User: Which surface of Protein ApaG, from Bordetella parapertussis, does this 74-residue minibinder cover?

Target: MSNRERPVKPYDLTVSVTPRYVPEQSDPSQQQYVFAYTVRITNTGSHPAQVISRHWIITDGEERVQEVRGLGVVGQQPLLAPGETFEYTSGCPLPTPIGTMRGTYHCVGENGIPFEVPIAEFLLAMPRTLH

Starting binder: MKNVRITYELLAEDPKEGDYVEIDGELYYRVEYIIPVLSEKMLEGIENLIRDMVEEQYGDKIVSFKLTVEEVEN

Backbone model:
């Protein structure tokens, strides 16, 4: 059995995402399916870090891929102290009732060195109604 | 800790869809952010990351790129 301590990284952000279908903004008859996703970014490192840009890879139910790149998140570039969480909600329209998102945040630590934070793939799915 | 205003203006060949401004008949992508920074070292890292992002996205299609940084007083 390994006798290894898990090191606390100086710069590390942890991401969790909660998606949901938004029926009031969707129109399936026009192949418009709107999803909201709530992102929580927590600084799990030991030093301050700042989120500067995002890269999203969006895949729909017909395997069409769309990429979105931009500065900030919801018009902000949050600076997170150790233990601090930033939460935001944004929207993702799809032409199909199912798809996925994954991506990367590009960040800068207090030391001025950039680092990437992966965003694990998550499912966007319209709920099915059971009888 | 201090706040800085970061502005970049990008003119690129074959501009992609997005929000652009027209200046003297050319389409510029212009972004402005006021952000906190903890040090000059951190600010340099932010500038480098923005520069790298623009180069990765546009590369040889960049016609002009201007990044300016301005301290925000009180």
């Amino acid at each position: 059995m390994s006798n290894r301590e898990r090191p606390v990284k100086p710069y590390d952000l942890t991401v969790s995402v909660t998606p949901r279908y938004v029926p009031e903004q969707s129109d399936p008859s026009q192949q418009q399916y709107v999803f909201a996703y709530t992102v929580r970014i927590t600084n799990t490192g030991s030093h301050p870090a700042q989120v500067i840009s995002r890269h999203w890879i969006i895949t729909d139910g017909e395997e069409r891929v769309q990429e979105v790149r931009g500065l900030g998140v919801v018009g902000q570039q949050p600076l997170l102290a150790p233990g601090e969480t930033f939460e935001y909600t944004s929207g993702c329209p799809l032409p199909t009732p199912i798809g996925t998102m994954r991506g990367t945040y590009h960040c800068v630590g207090e030391n001025g060195i950039p680092f990437e934070v992966p965003i694990a793939e998550f499912l966007l799915a319209m709920p099915r109604t059971l009888h | 800790m201090k706040n800085v205003r970061i502005t970049y203006e990008l003119l690129a060949e074959d501009p992609k869809e997005g929000d652009y401004v027209e200046i003297d008949g050319e389409l510029y992508y212009r972004v402005e952010y006021i952000i906190p920074v903890l040090s000059e070292k951190m600010l340099e890292g932010i500038e480098n990351l923005i520069r790298d992002m623009v180069e990765e996205q546009y590369g040889d299609k960049i016609v002009s790129f201007k990044l300016t940084v301005e301290e925000v007083e009180n």

Advisor: It covers a patch of strands and neighbouring loops. The binder's helix lies across the target's hydrophobic Ile52, Leu71 and Val108, while its third strand runs past the target's Gln50, Gln77 and Leu79. All structures and outcomes here are computed, and none has been confirmed by experiment.

User: How does R30V/L49V/Q57E affect the bound state?

Advisor: It is predicted to be stabilised, and this mutant becomes the working design. On the binder's helix, Gln57 only grazes target Arg69, whereas Glu57 forms a salt bridge with it. The smaller Val49 keeps target Ile52 but trades His106, Cys107 and Val108 for Pro114. Binder position 30 makes no lasting contact. The charge pair plausibly explains the gain, but no swap is isolated.

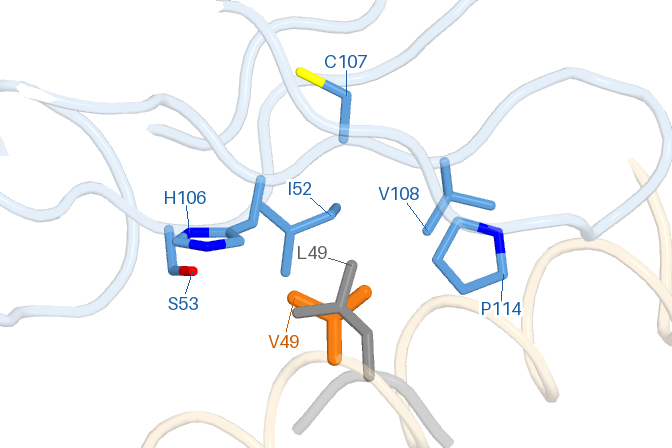
L49V, with the old side chain gray, the new one orange, and target residues including Ile52, Val108 and Pro114 blue. Only one of the repeated predictions is pictured each time, with dashes for its possible hydrogen bonds; the text goes by what most predictions agree on, which may be fewer bonds.

User: What consequence does E56K have for binding?

Advisor: Predicted binding is about unchanged, so Glu56 stays. Lysine at this helix position loses the salt bridge to target Arg69 but still lies against it. Binder Met53 also reaches that arginine now, which may compensate.

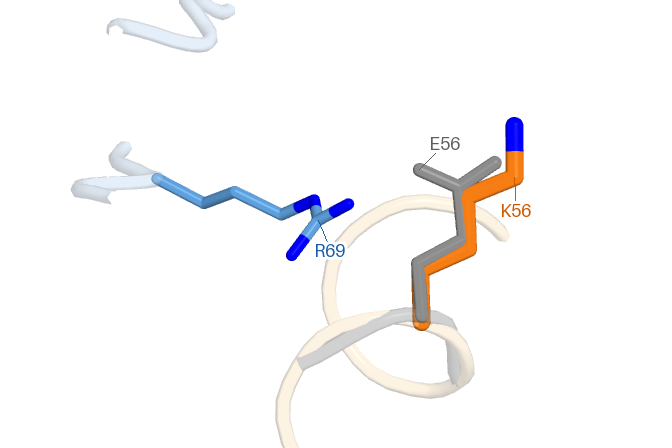
E56K beside target Arg69.

User: Does P36I help or harm binding?

Advisor: Neither, in the prediction, and Pro36 stays. Isoleucine gives up this strand position's contact with target Leu79 but keeps its hydrogen bond to target Gln50. That bond uses the binder's backbone, perhaps explaining the tolerance.

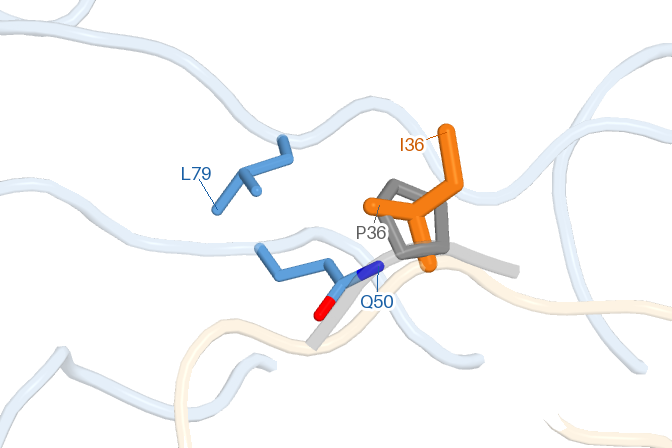
P36I with target Gln50 and Leu79.

User: Would K41N tighten or loosen the grip?

Advisor: Neither is expected, so the swap is left out. Lys41, on the binder's helix, rests against target Gly112, while the shorter asparagine only brushes Asn111 and Gly112 in that loop.

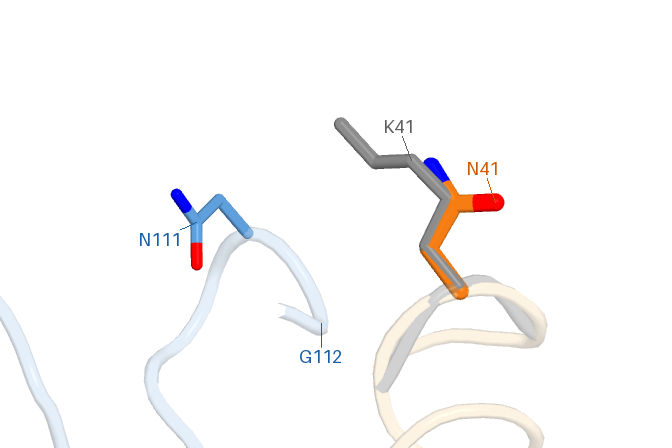
K41N near target Asn111 and Gly112.

User: Does K41H improve on the working design?

Advisor: No, predicted binding declines slightly, and Lys41 stays. Histidine skims the same loop, as asparagine does, so that contact does not explain the difference. Elsewhere, binder Tyr33 loses its hydrogen bond to target Leu71, but that also happens harmlessly with P36I.

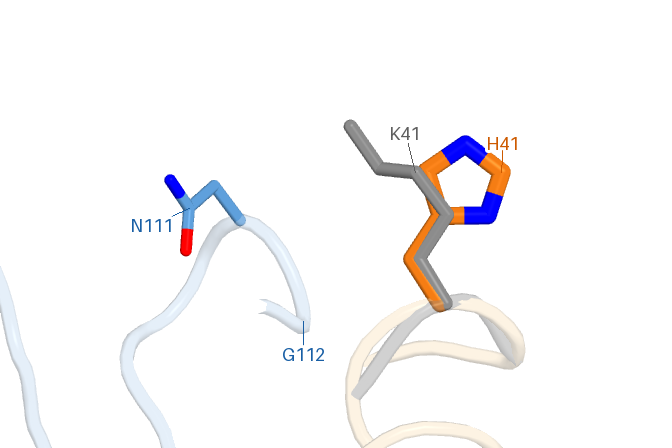
K41H near target Asn111 and Gly112.

User: What is the impact of E57Y on the bound state?

Advisor: The modelled complex is destabilised, so Glu57 stays. Tyrosine still leans on target Arg69 and hydrogen-bonds to its backbone, but the salt bridge is gone. This suggests that negative charge matters at binder position 57.

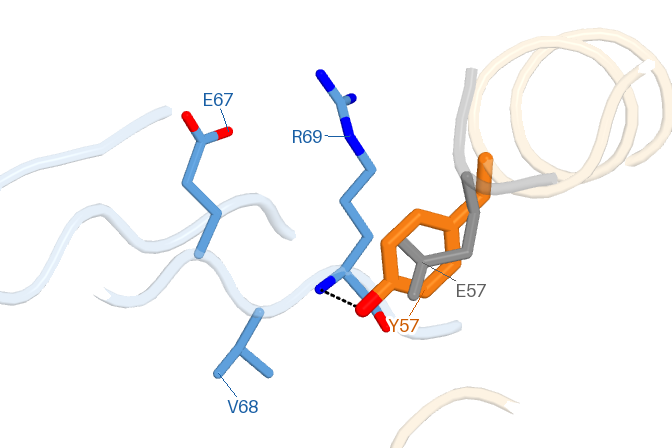
E57Y with target Glu67, Val68 and Arg69.

User: What happens to binding with M42Y/V49L/E57Q?

Advisor: It is predicted to become far weaker, and the mutant is dropped. In the working design, Met42 meets target Gln50 and Val108, Val49 meets target Ile52 and Pro114, and Glu57 pairs with target Arg69. The mutant cannot be placed reliably, so its contacts are unknown. Lost charge and a bulky ring could both contribute.

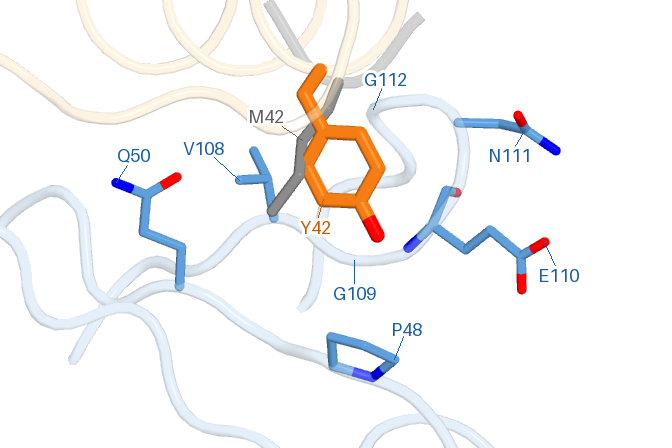
M42Y with target residues including Gln50, Val108 and Glu110.

User: Tell me plainly whether Y8M/P36I/E56Y helps or harms.

Advisor: It harms predicted binding greatly and is discarded. Before the swaps, binder Tyr8 touches target Leu71, binder Pro36 meets target Gln50 and Leu79, and binder Glu56 pairs with target Arg69. Afterwards the binder's placement is too uncertain to interpret. P36I alone is tolerated, which points to the other swaps or the combination.

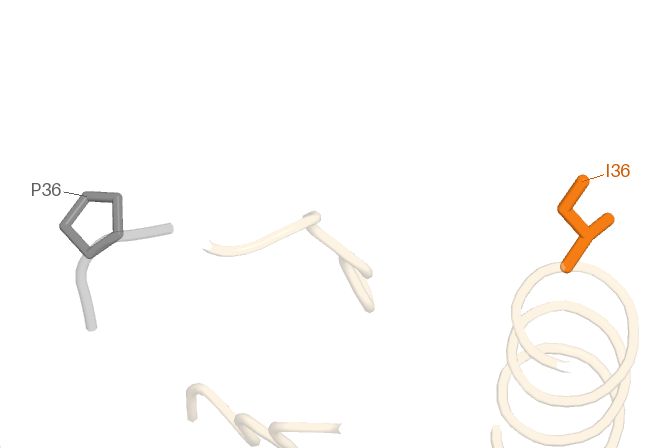
P36I, with the old binder laid onto the new pose and no target residue close enough to draw.

User: Would V30K/V49I/S64K make the hold tighter or looser?

Advisor: Likely neither, by the prediction, so the working design stands. Ile49 keeps target Ile52 and Pro114 and adds His106 and Cys107, while contacts elsewhere come and go. Binder strand positions 30 and 64 do not engage the target before or after.

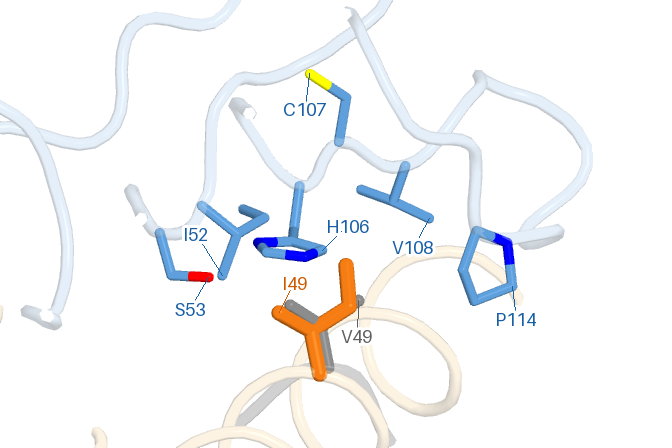
V49I with target residues including Ile52, His106, Cys107 and Pro114.

User: Compared with the working design, does A12P/Y33A/V49I bind better?

Advisor: Yes, predicted binding improves greatly, and all three swaps are carried forward. Ile49 adds target His106, Cys107 and Val108 to the Ile52 and Pro114 that valine reaches. On the binder's third strand, Tyr33 contacts target Leu71, Gly75 and Gln77 and hydrogen-bonds to the Leu71 backbone, whereas alanine hardly reaches that surface. Binder position 12 stays out of steady contact. Removing the ring might let the binder settle better, but the credit cannot be assigned from this mutant.

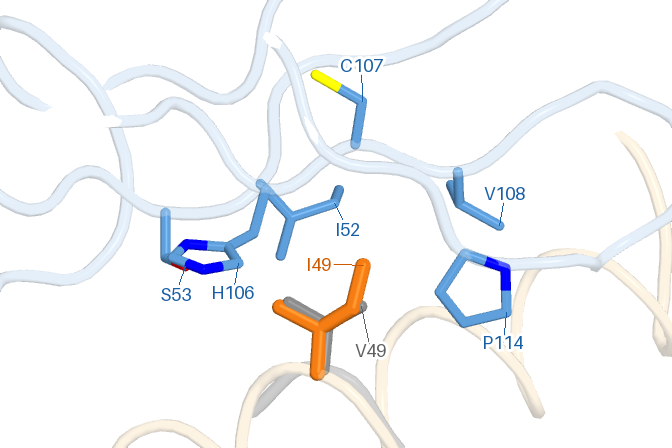
V49I with target residues including Ile52, His106, Val108 and Pro114.

User: How would you characterise the bound state with K2R/I23L/I49V?

Advisor: It is computed to be essentially unaltered, and the swaps are not kept. Val49 lets go of target Cys107 and Val108 but holds Ile52, His106 and Pro114. The conservative swaps at binder strand positions 2 and 23 lie outside the interface.

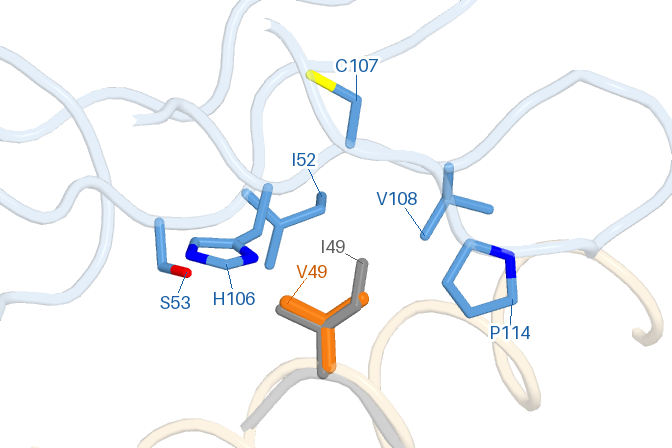
I49V with target residues including Ile52, Cys107 and Val108.

User: What does I49V alone do to binding?

Advisor: Predicted binding is much the same, and Ile49 stays. Valine again covers target Ile52, His106 and Pro114 without reaching Cys107 or Val108. Isoleucine's extra reach therefore seems dispensable, and the earlier large gain probably comes from A12P, Y33A or both.

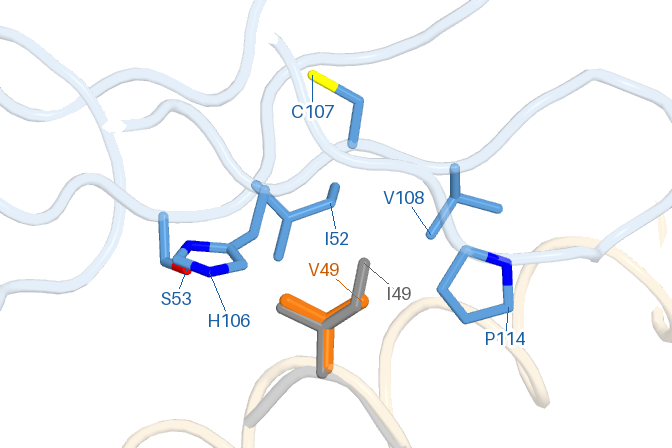
I49V with target residues including Ile52, His106 and Pro114.

User: Is P12V a help or a harm?

Advisor: It is a slight help to predicted binding, and Val12 joins the working design. Neither residue has a stable target contact, so the interface offers no explanation. Valine generally suits strands better than proline does, and may support the binder's first strand.

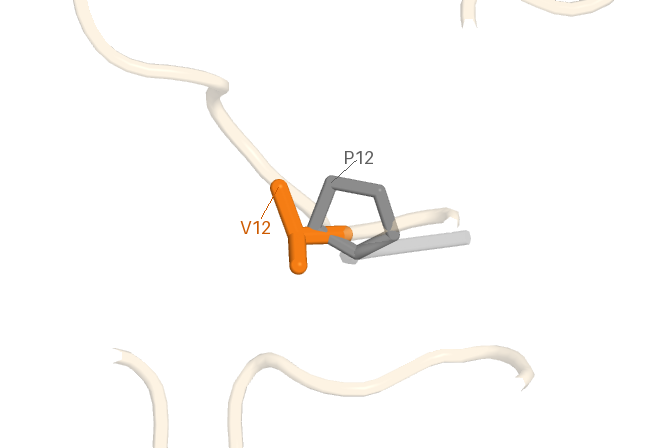
P12V, with no target residue close enough to draw.

User: With Val12 in place, would I49V tighten or loosen the grip?

Advisor: Neither is predicted, so Ile49 remains. Valine again loses target Cys107 and Val108 and keeps Ile52, His106 and Pro114. Either branched hydrophobic side chain appears adequate for this patch.

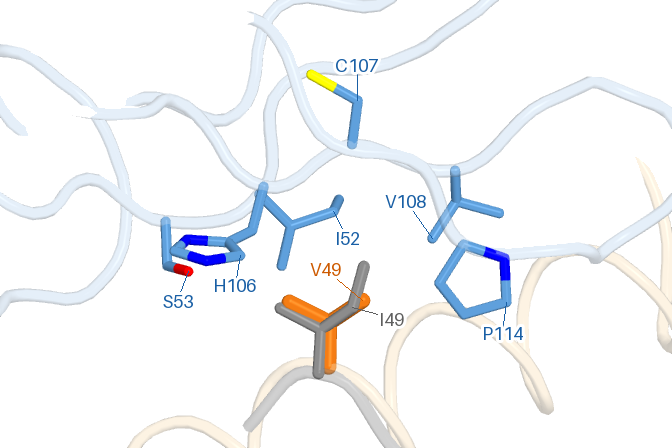
I49V with target residues including Ile52, Ser53 and Pro114.

User: Does K41N/M42Q/I46N improve binding over the working design?

Advisor: No, predicted binding declines sharply, and the mutant is set aside. On the binder's helix, Met42 lies against target Gln50, Gly109 and Glu110, and Ile46 against target Ile52. Gln42 keeps target Glu110 and hydrogen-bonds to Gln50, while Asn46 keeps target Ile52 and hydrogen-bonds to Gln77. Binder position 41 remains marginal. Burying polar groups costs them their bonds to water, and the new bonds probably fail to repay that, though no single swap can be blamed.

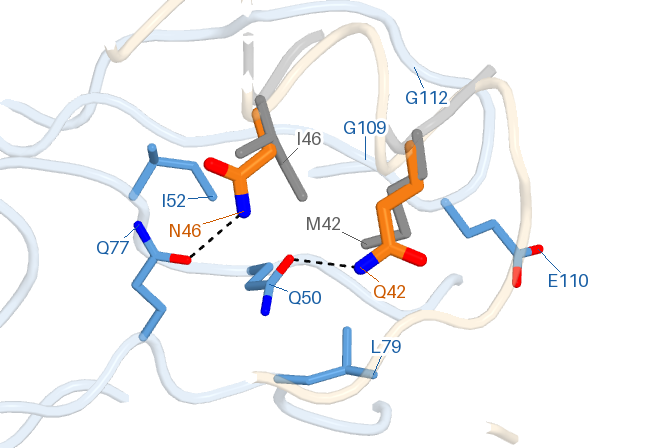
M42Q/I46N with target residues including Gln50, Ile52, Gln77 and Glu110.

User: How does the bound state respond to M42A/I49A/M53I?

Advisor: It is strongly destabilised in the prediction, so none of these swaps is kept. Ala42 loses methionine's hold on target Gln50 and only skims the stretch from Val108 to Gly112. Ala49 retains just target Ile52, and Ile53 keeps target Leu71 while exchanging Gly70 for Ser53. The alanines plausibly leave the helix face underfilled, although M53I may share responsibility.

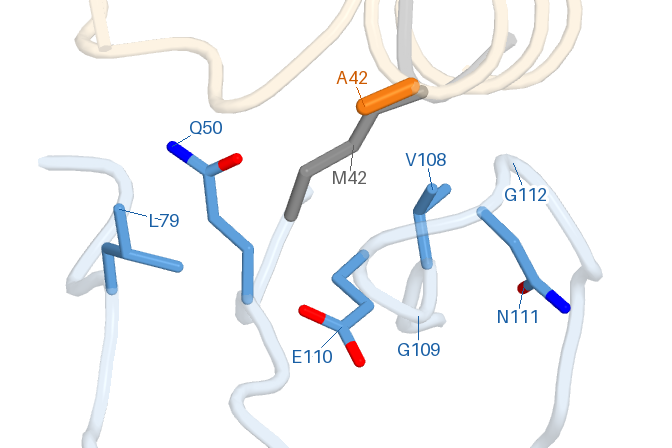
M42A with target residues including Gln50, Gly109 and Glu110.

User: What consequence does E47Q have?

Advisor: Essentially none for predicted binding, and Glu47 stays. Neither side chain at this helix position makes a persistent target contact, so its charge seems to matter little.

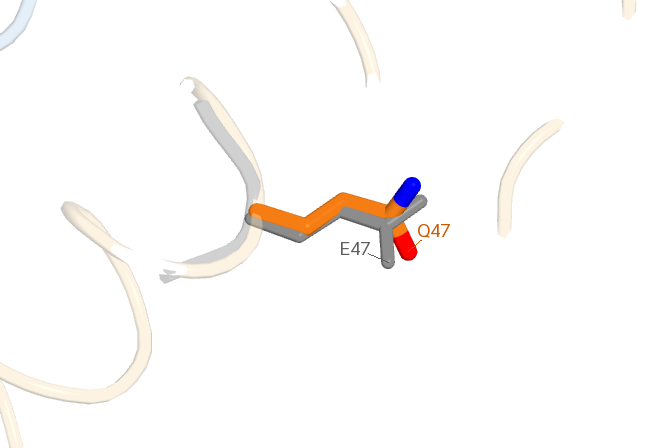
E47Q, with no target residue close enough to draw.

User: Which design comes out best overall?

Advisor: The one carrying A12V/R30V/Y33A/L49I/Q57E relative to the start. It is predicted to bind far better than the starting binder, with a confidently modelled interface.

Final binder: MKNVRITYELLVEDPKEGDYVEIDGELYYVVEAIIPVLSEKMLEGIENIIRDMVEEEYGDKIVSFKLTVEEVEN

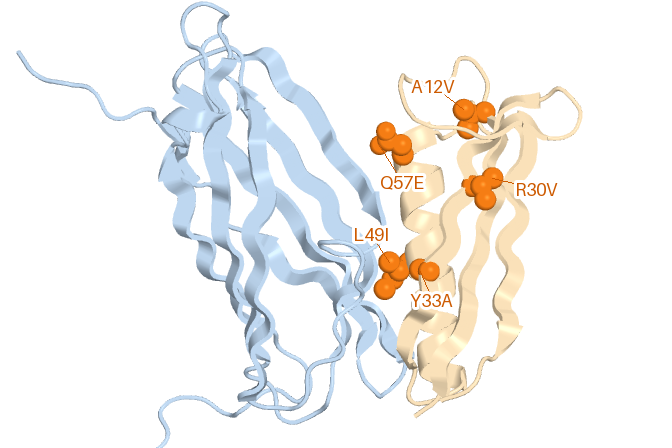
The whole final complex, with the target pale blue, the binder pale orange and side chains that differ from the start as orange spheres.

User: What does this target want from a binder?

Advisor: The predictions favour a well-filled hydrophobic helix face. Binder Met42 sits by target Gln50, Gly109 and Glu110, binder Ile46 covers target Ile52, and binder Ile50 and Met53 cover target Leu71. At binder position 49, isoleucine or valine suits the target's Ile52, His106 and Pro114.

They also favour negative charge beside target Arg69, where binder Glu57 appears to matter more than Glu56. Alongside the helix, binder Ile35 meets target Gln77, the backbone of binder position 36 bonds to target Gln50, and binder Leu38 covers target Pro48 and Leu79. Valine is slightly preferred to proline at binder position 12, and a small residue at 33 may help, though that swap is never tested alone.

The changes to avoid, as modelled, are making several helix-face residues polar or tiny together and giving up the charge at binder position 57. Tyrosine at binder position 42 or 56 is also suspect, but only on the evidence of combined swaps.